# Fitting a minibinder to a nuclear transport factor 2 family protein

The surface that the binder covers on this nuclear transport factor 2 family protein combines helices, strands and a glycine-rich loop, with a mix of aromatic and polar side chains. All structures and outcomes here come from computation, and none has been measured.

Target sequence: MTPTDTFSSDRLGDRLEIQHRVHQFCRAIDRLDLEMLREVYHADAHDDHGAYQGGVDGLIEWIAERHRSIGFSSHHVTNTFIEFVSDDSAFVETSFLAWQSVSPGTGAAVDGGGSQEAISSGRYADHFVRKDGRWAIQSRIAIPGSLLAMTERLAPAGTPERGSRTPDDPAERLRAQLGLS

Starting binder, 72 residues: MSESFKKYHAKLLKALRENGKSKLADNVHDFFMNGDIHDADIYKKRYDKMNDEDQKLFRLVFVIKVYDQGWV

Backbone model:
């Protein structure tokens, strides 16, 4: 009997690139790196996030507006399942948990005293397509899971405690030191 | 708006009104039914006028609205 889910070495690079692209989405959202966010999708891709349904340009604008009330965002991929349809096409299902803090108004609270902490779960059902040697999202359906609202964040002493979405974030400082932009 | 969000919101409103927070409950209800998180300046102005306790309670409902308007 021949196994139906045997990995092939011919697809190892494809699997790694797709996984990297999924992680890039999470980083792009969490850092509000809108250029990286655009690069996760093909230019003519479609995204269905329920409240938003449309193309990539509209998605980016919608996310940027939404994140004016989200001061901290940390998406965590928990599982990624990849089924290749052809050499250049794959179904990719990603499960995630996201920790976010929210506050009314513009700008984000920098500590837990003025913000509401939330953990959400969900899935992305993606069609990934390789075009010109590059895997990216052709379509996405976001499937909401559960929302847990938390009333208290305890943080260790020191500053910055949580980092920031600005160039002052310690990871961004290191990237700049290494010559990355 | 999901039915679970509607039910949770209704429970919070009831609790607010039963605990002497009827004015806060009215603000919360108005925001939930008619507000948009993208109109941040309007709701921030109201929020900034609330005392610390009321701000904390408002944030519990605000988060529901944020996720009702998107999941990312």
């Amino acid at each position: 009997m021949t196994p139906t889910d045997t990995f092939s070495s011919d697809r190892l690079g494809d699997r790694l690139e797709i996984q990297h692209r999924v992680h890039q989405f999470c980083r792009a959202i969490d850092r509000l790196d809108l250029e990286m966010l655009r690069e996760v999708y093909h230019a003519d891709a479609h995204d269905d996030h329920g409240a938003y349904q449309g193309g990539v340009d509209g998605l980016i604008e919608w996310i940027a507006e939404r994140h004016r009330s989200i001061g901290f965002s940390s998406h965590h991929v928990t599982n990624t399942f990849i089924e290749f349809v052809s050499d250049d096409s794959a179904f990719v299902e990603t499960s995630f948990l996201a920790w976010q803090s929210v506050s009314p108004g513009t700008g984000a609270a920098v500590d837990g005293g003025g913000s509401q902490e939330a953990i959400s779960s969900g899935r992305y059902a993606d069609h990934f397509v390789r075009k010109d040697g590059r895997w990216a999202i052709q379509s996405r359906i976001a499937i909401p899971g559960s929302l847990l609202a938390m009333t208290e964040r305890l943080a260790p002493a020191g500053t910055p405690e949580r980092g920031s979405r600005t160039p002052d974030d310690p990871a961004e400082r290191l990237r700049a030191q290494l010559g990355l932009s | 708006m999901s039915e679970s969000f509607k039910k949770y919101h209704a429970k919070l409103l009831k609790a607010l009104r039963e605990n002497g927070k009827s004015k806060l409950a009215d603000n919360v209800h108005d925001f939930f039914m008619n507000g948009d998180i993208h109109d941040a300046d309007i709701y921030k102005k109201r929020y900034d006028k609330m005392n610390d306790e009321d701000q904390k309670l408002f944030r519990l409902v605000f988060v529901i609205k944020v996720y009702d308007q998107g999941w990312v």

Each step mutates the template, meaning the best design so far, and is compared with it. Mutations are always in the binder, and the target's residues are marked as such.

## The C-terminus and the start of helix 3

How does V72D stack up against the starting design on predicted binding? It comes out ahead and becomes the template. The starting design cannot be placed reliably on the target, but this variant can. The terminal D72 hydrogen-bonds to target H49, H75 and Y124, while its backbone bonds to target H67 and Q100. These polar partners probably suit a carboxylate far better than valine, whose side chain cannot hydrogen-bond.

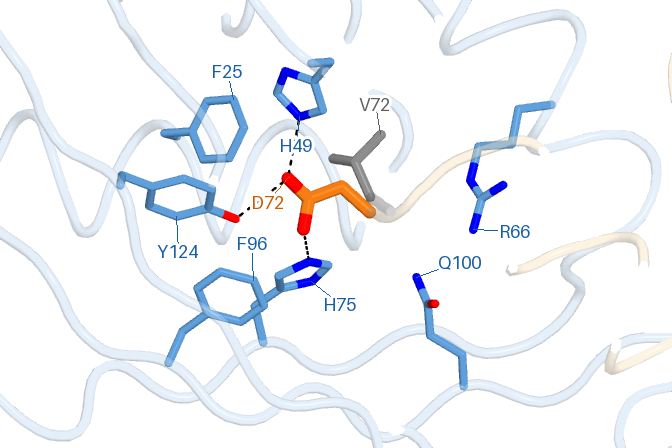
V72D near target H49, H75 and Y124, with the old side chain gray, the new one orange and target residues blue. These views use one predicted model apiece and draw its polar contacts as dashes; some don't hold up in repeat predictions, and the text doesn't count them.

Should I37E be considered a downgrade? Yes, it is predicted to bind less well. Loop residue I37 only grazes target R66 and S69, yet with glutamate the model no longer settles on a pose. Such faint contacts do not explain the loss.

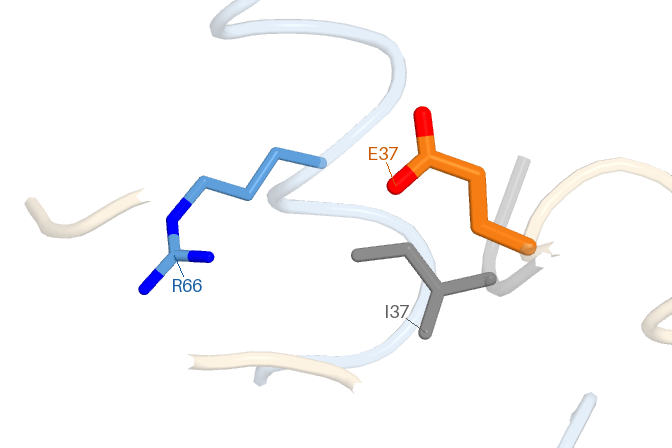
I37E beside target R66.

What does D41P, in helix 3, do to predicted affinity? It holds about steady, and the template stays. The salt bridge from D41 to target R68 disappears, and proline makes no lasting contact. New contacts from K44, Y47 and R59 to target P104 and G105 may compensate.

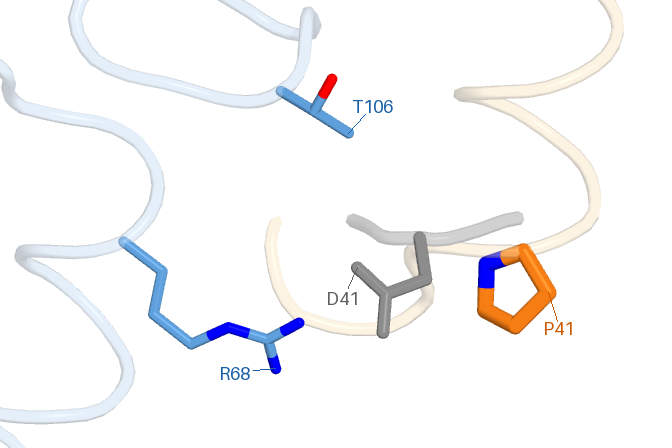
D41P with target R68 and T106.

## Helix 4 and the tail

Is the F62L variant a stronger binder? No, it is predicted to be weaker. In helix 4, F62 rests against target S69, V102, S103 and P104, whereas leucine leaves the pose uncertain. The shorter side chain may not span this patch.

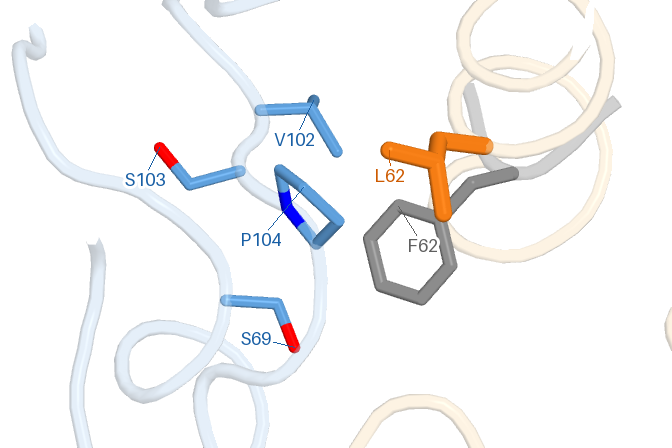
F62L with target S69, V102, S103 and P104.

How does D72L rate as a change to predicted binding? It is most likely harmful. Leucine cannot make the hydrogen bonds from D72 to target H49, H75 and Y124, and no dependable pose remains. As with the starting valine, a hydrocarbon seems a poor match for those partners.

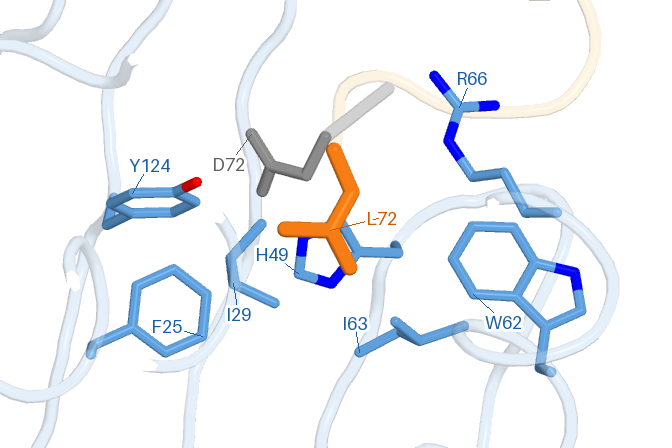
D72L among target F25, H49, W62 and Y124.

Where does L60M stand against the template? It is roughly level in predicted binding and is not kept. Both residues merely brush target Q116 from helix 4, so this conservative swap probably has little to alter.

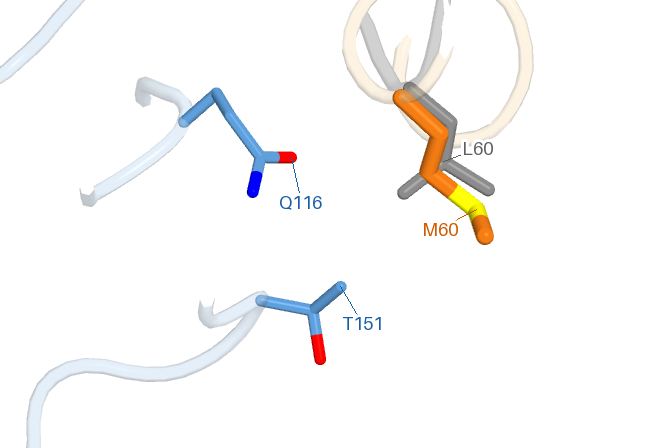
L60M near target Q116 and T151.

Do F62K and W71F together amount to a downgrade? No, they are a large predicted upgrade, and both enter the template. K62 keeps the contact with target V102 and adds hydrogen bonds to target S69 and the backbone of S103 and P104. Lysine suits such a spot, with a hydrocarbon stem for packing and an amine for bonding to oxygens.

In the tail, W71 lies along target S120 and P144 through L147, while the smaller F71 sits against the hydrophobic target residues F96, A142, I143 and P144. Binder H38 also gains contacts with target R68, S69 and T106. Neither mutation is tested alone, so the credit cannot be divided.

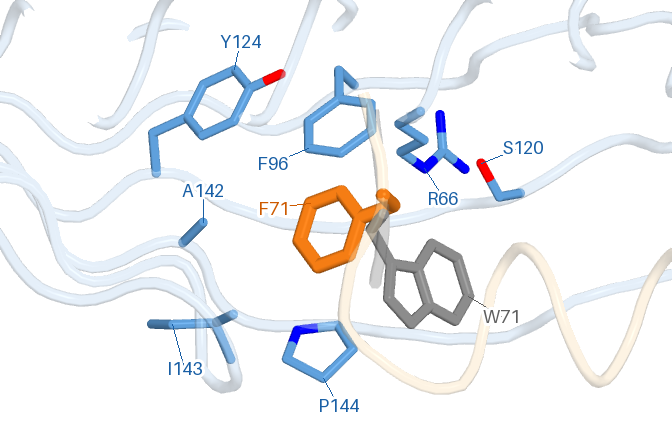
W71F with target F96, A142, I143 and P144.

## In and around the helices

How does predicted affinity respond to N27Q? It falls sharply. Neither residue holds a contact with the target from this helix 2 position. Binder K44 loses its hydrogen bond to the backbone of target G112, but the contacts do not show why the penalty is so large.

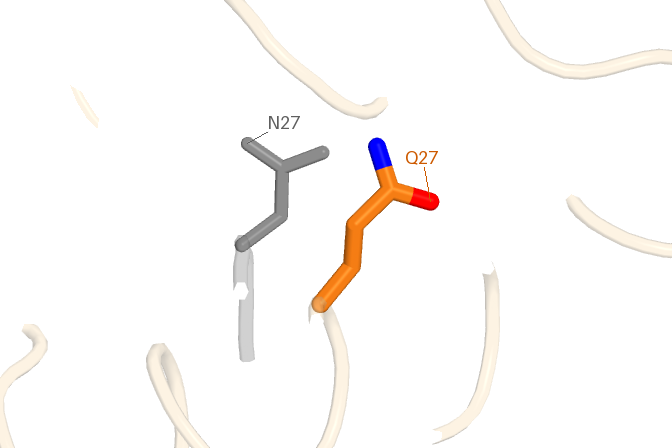
N27Q, with no target residue close enough to draw.

Does F58M make a stronger binder? No, a much weaker one is predicted. Neither side chain has a steady target contact, yet binder Y43 and K44 lose their backbone partners, target G114 and G112. The F58 ring in helix 4 may help hold helix 3 in position.

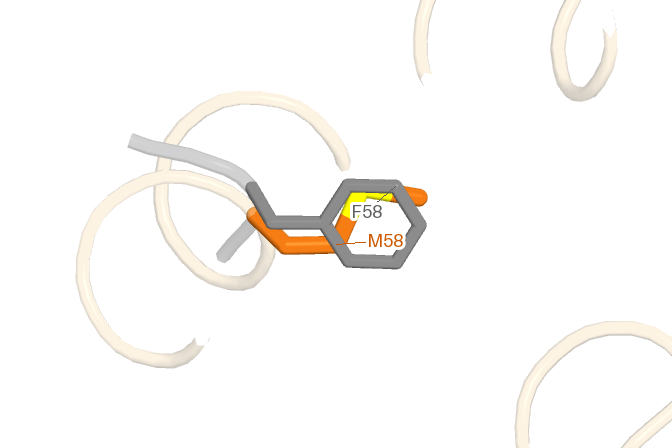
F58M, with no target residue close enough to draw.

How should H38N be rated? It is most likely very harmful to predicted binding. Loop residue H38 packs against target E65, R66 and R68, bonds to target S69, and pairs backbone to backbone with target T106. Asparagine keeps the S69 bond and adds one to the side chain of target E65, but the backbone pairing goes, as does the packing of binder A40 on target P104, G105 and A108. The histidine ring may set the alignment of this whole segment.

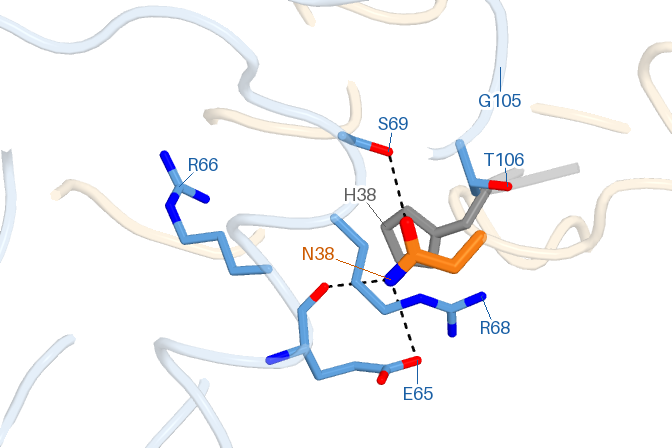
H38N with target E65, R68, S69 and T106.

How does K44Y compare with the template? It falls far behind in predicted binding. From helix 3, K44 hydrogen-bonds to the backbone of target G112 and G113, while tyrosine keeps only the packing on target P104. Binder R59 also loses its bond to target Q116. A flexible amine probably reaches the loop's carbonyls more easily than a rigid ring can.

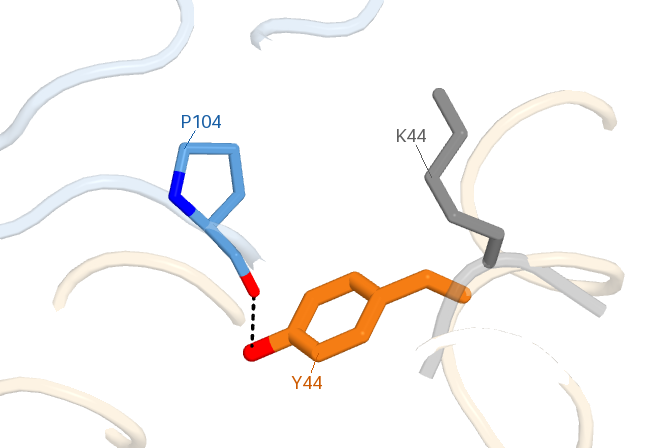
K44Y near target P104, with the old binder laid onto the new pose.

Is D54E a downgrade? No, it is a predicted upgrade and joins the template. Neither acid makes a lasting target contact from helix 4. Elsewhere, A40 gains a backbone bond to target T106 and packing on target G107, while binder V66 loses target V102. Glutamate generally favors helices more than aspartate does, so the benefit may be indirect.

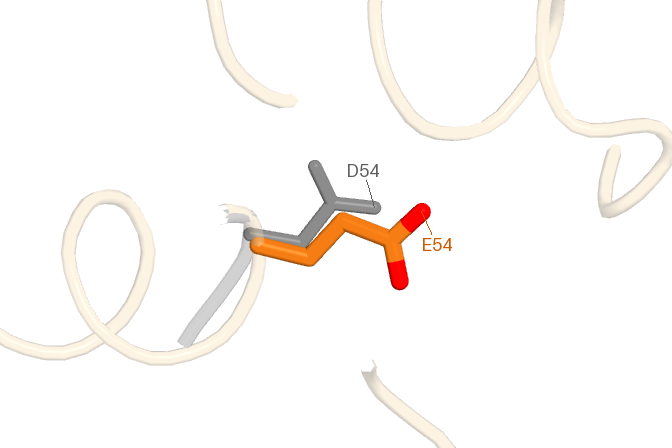
D54E, with no target residue close enough to draw.

## Helices 3 and 4 and their flanking loops

What happens to predicted affinity with V63E and V66K? It drops steeply. In helix 4, binder V63 packs against target V102 and Q116, and binder V66 against target R66. With both charged, the model finds no reliable pose. Burying an acid by a valine and placing lysine by an arginine could each be costly, but the step does not separate them.

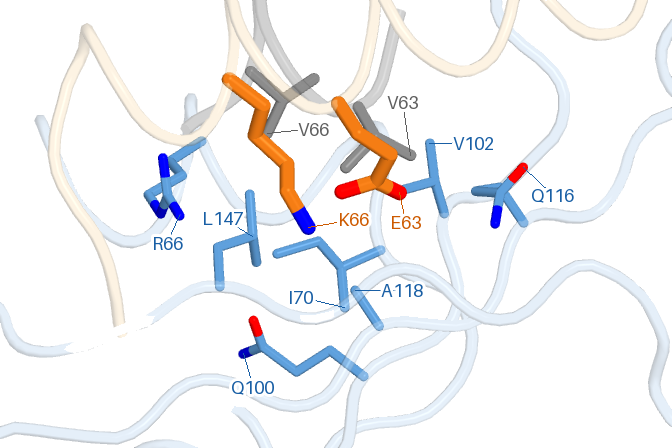
V66K and V63E with target R66, V102 and Q116.

Is the variant with A40S and Y43F stronger? No, it is predicted to be far weaker. In helix 3, A40 nestles against target P104, G105, G107 and A108. Serine bonds to target T106 but keeps only G105 of that packing. Y43 packs on target P104 and bonds to the backbone of target G114, whereas phenylalanine, lacking the hydroxyl, holds neither contact. Either mutation could loosen the grip on this loop.

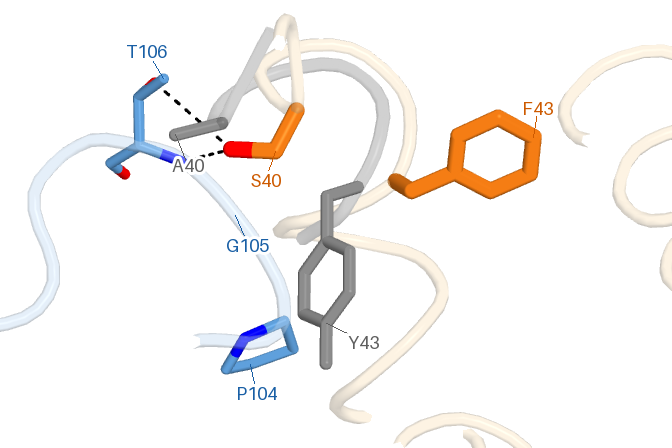
A40S and Y43F near target P104, G105 and T106, with the old binder laid onto the new pose.

How do D36W and H38Y rate together? They are most likely very harmful to predicted binding. D36 forms a salt bridge with target R68, though it also lies near the like charge of target E65. Neither new aromatic engages the target, so that bridge and the H38 contacts vanish, and A40 loses its backbone bond to target T106. One or both rings may be too bulky here.

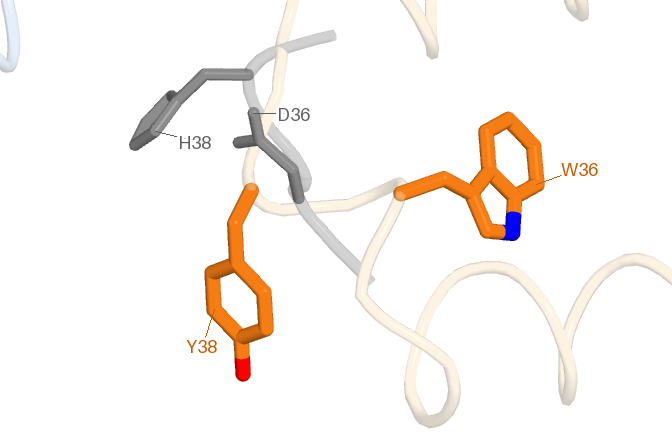
H38Y and D36W, with the old binder laid onto the new pose and no target residue close enough to draw.

How does the K62N and D72V variant stack up? It is far behind in predicted binding. Binder N62 loses the lysine's hydrogen bonds, perhaps for lack of reach, and only skims target V102. V72 keeps the backbone bonds and packs on target I29, H49, W62, I63 and R66, but gives up the side-chain bonds to target H49, H75 and Y124. This fits the earlier results at position 72, though the two mutations' shares are unknown.

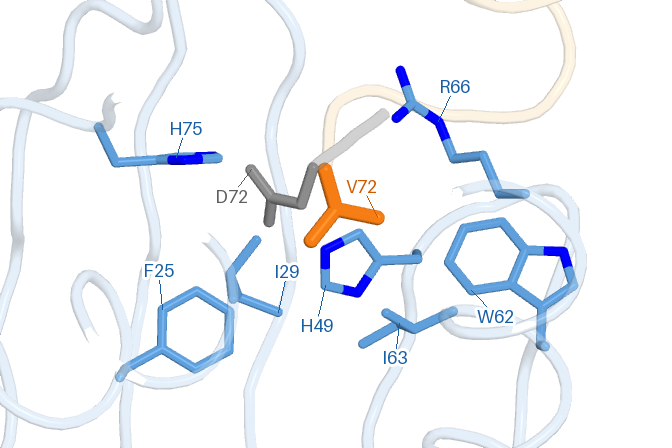
D72V among target I29, H49, W62 and H75.

Should A40L count as a downgrade? Yes, a large one is predicted. Of alanine's contacts with the target loop, leucine retains only G105. Binder H38 loses its backbone bond to target T106, and D36 its salt bridge to target R68. The larger side chain probably prevents a close approach.

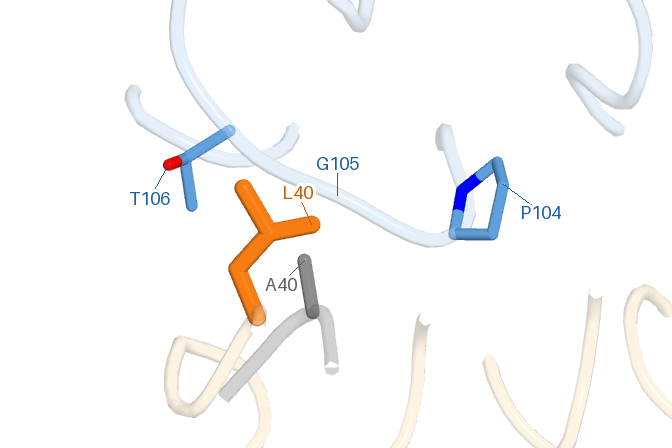
A40L near target P104, G105 and T106, with the old binder laid onto the new pose.

How does predicted affinity change with H38N and V66L? It falls a long way. Binder L66 extends valine's packing to target I70 and V102. However, N38 again lacks the backbone bond to target T106, and A40 loses its own as well. Because H38N alone is costly on an earlier template, it may account for the drop, leaving leucine's effect unresolved.

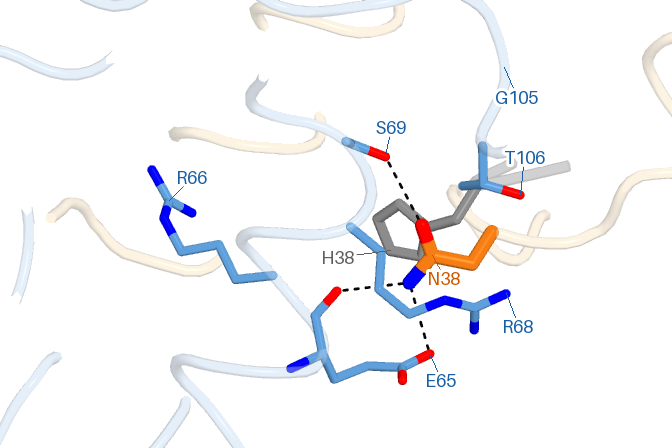
H38N with target E65, R68, S69 and T106.

## What the target wants

The best design carries D54E, F62K, W71F and V72D. It has a confidently modelled interface and is predicted to bind far better than the start.

Final binder: MSESFKKYHAKLLKALRENGKSKLADNVHDFFMNGDIHDADIYKKRYDKMNDEEQKLFRLVKVIKVYDQGFD

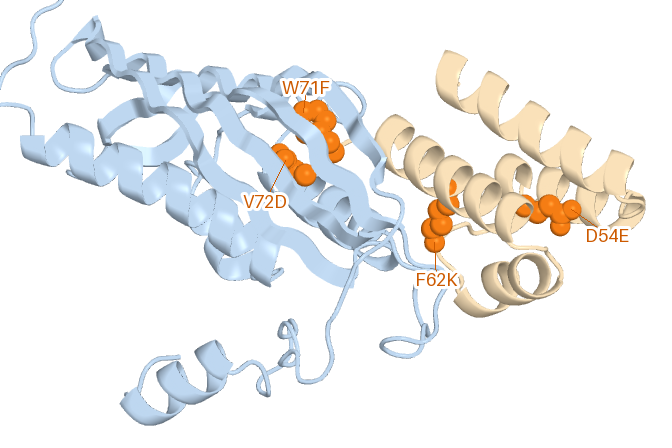
The whole final complex, with the target pale blue, the binder pale orange and the side chains that differ from the start as orange spheres.

The predictions favor a terminal aspartate at binder position 72, bonded to target H49, H75 and Y124, over valine or leucine. As a pair, they favor phenylalanine at 71, against target F96 and A142 through P144, and lysine at 62, reaching target S69 and the backbone of S103 and P104. Binder positions 63 and 66 appear to suit uncharged side chains.

Along the target's glycine-rich loop, the predictions favor a close fit and bonds to the backbone, supplied by binder H38, a small A40 and K44. Binder Y43 and the salt bridge from D36 to target R68 also take part, though neither is tested alone. Avoid bulk at 40, asparagine at 38 and tyrosine at 44. Away from the interface, the predictions favor glutamate at 54 and keeping N27 and F58, so a residue without target contacts is not necessarily free to change.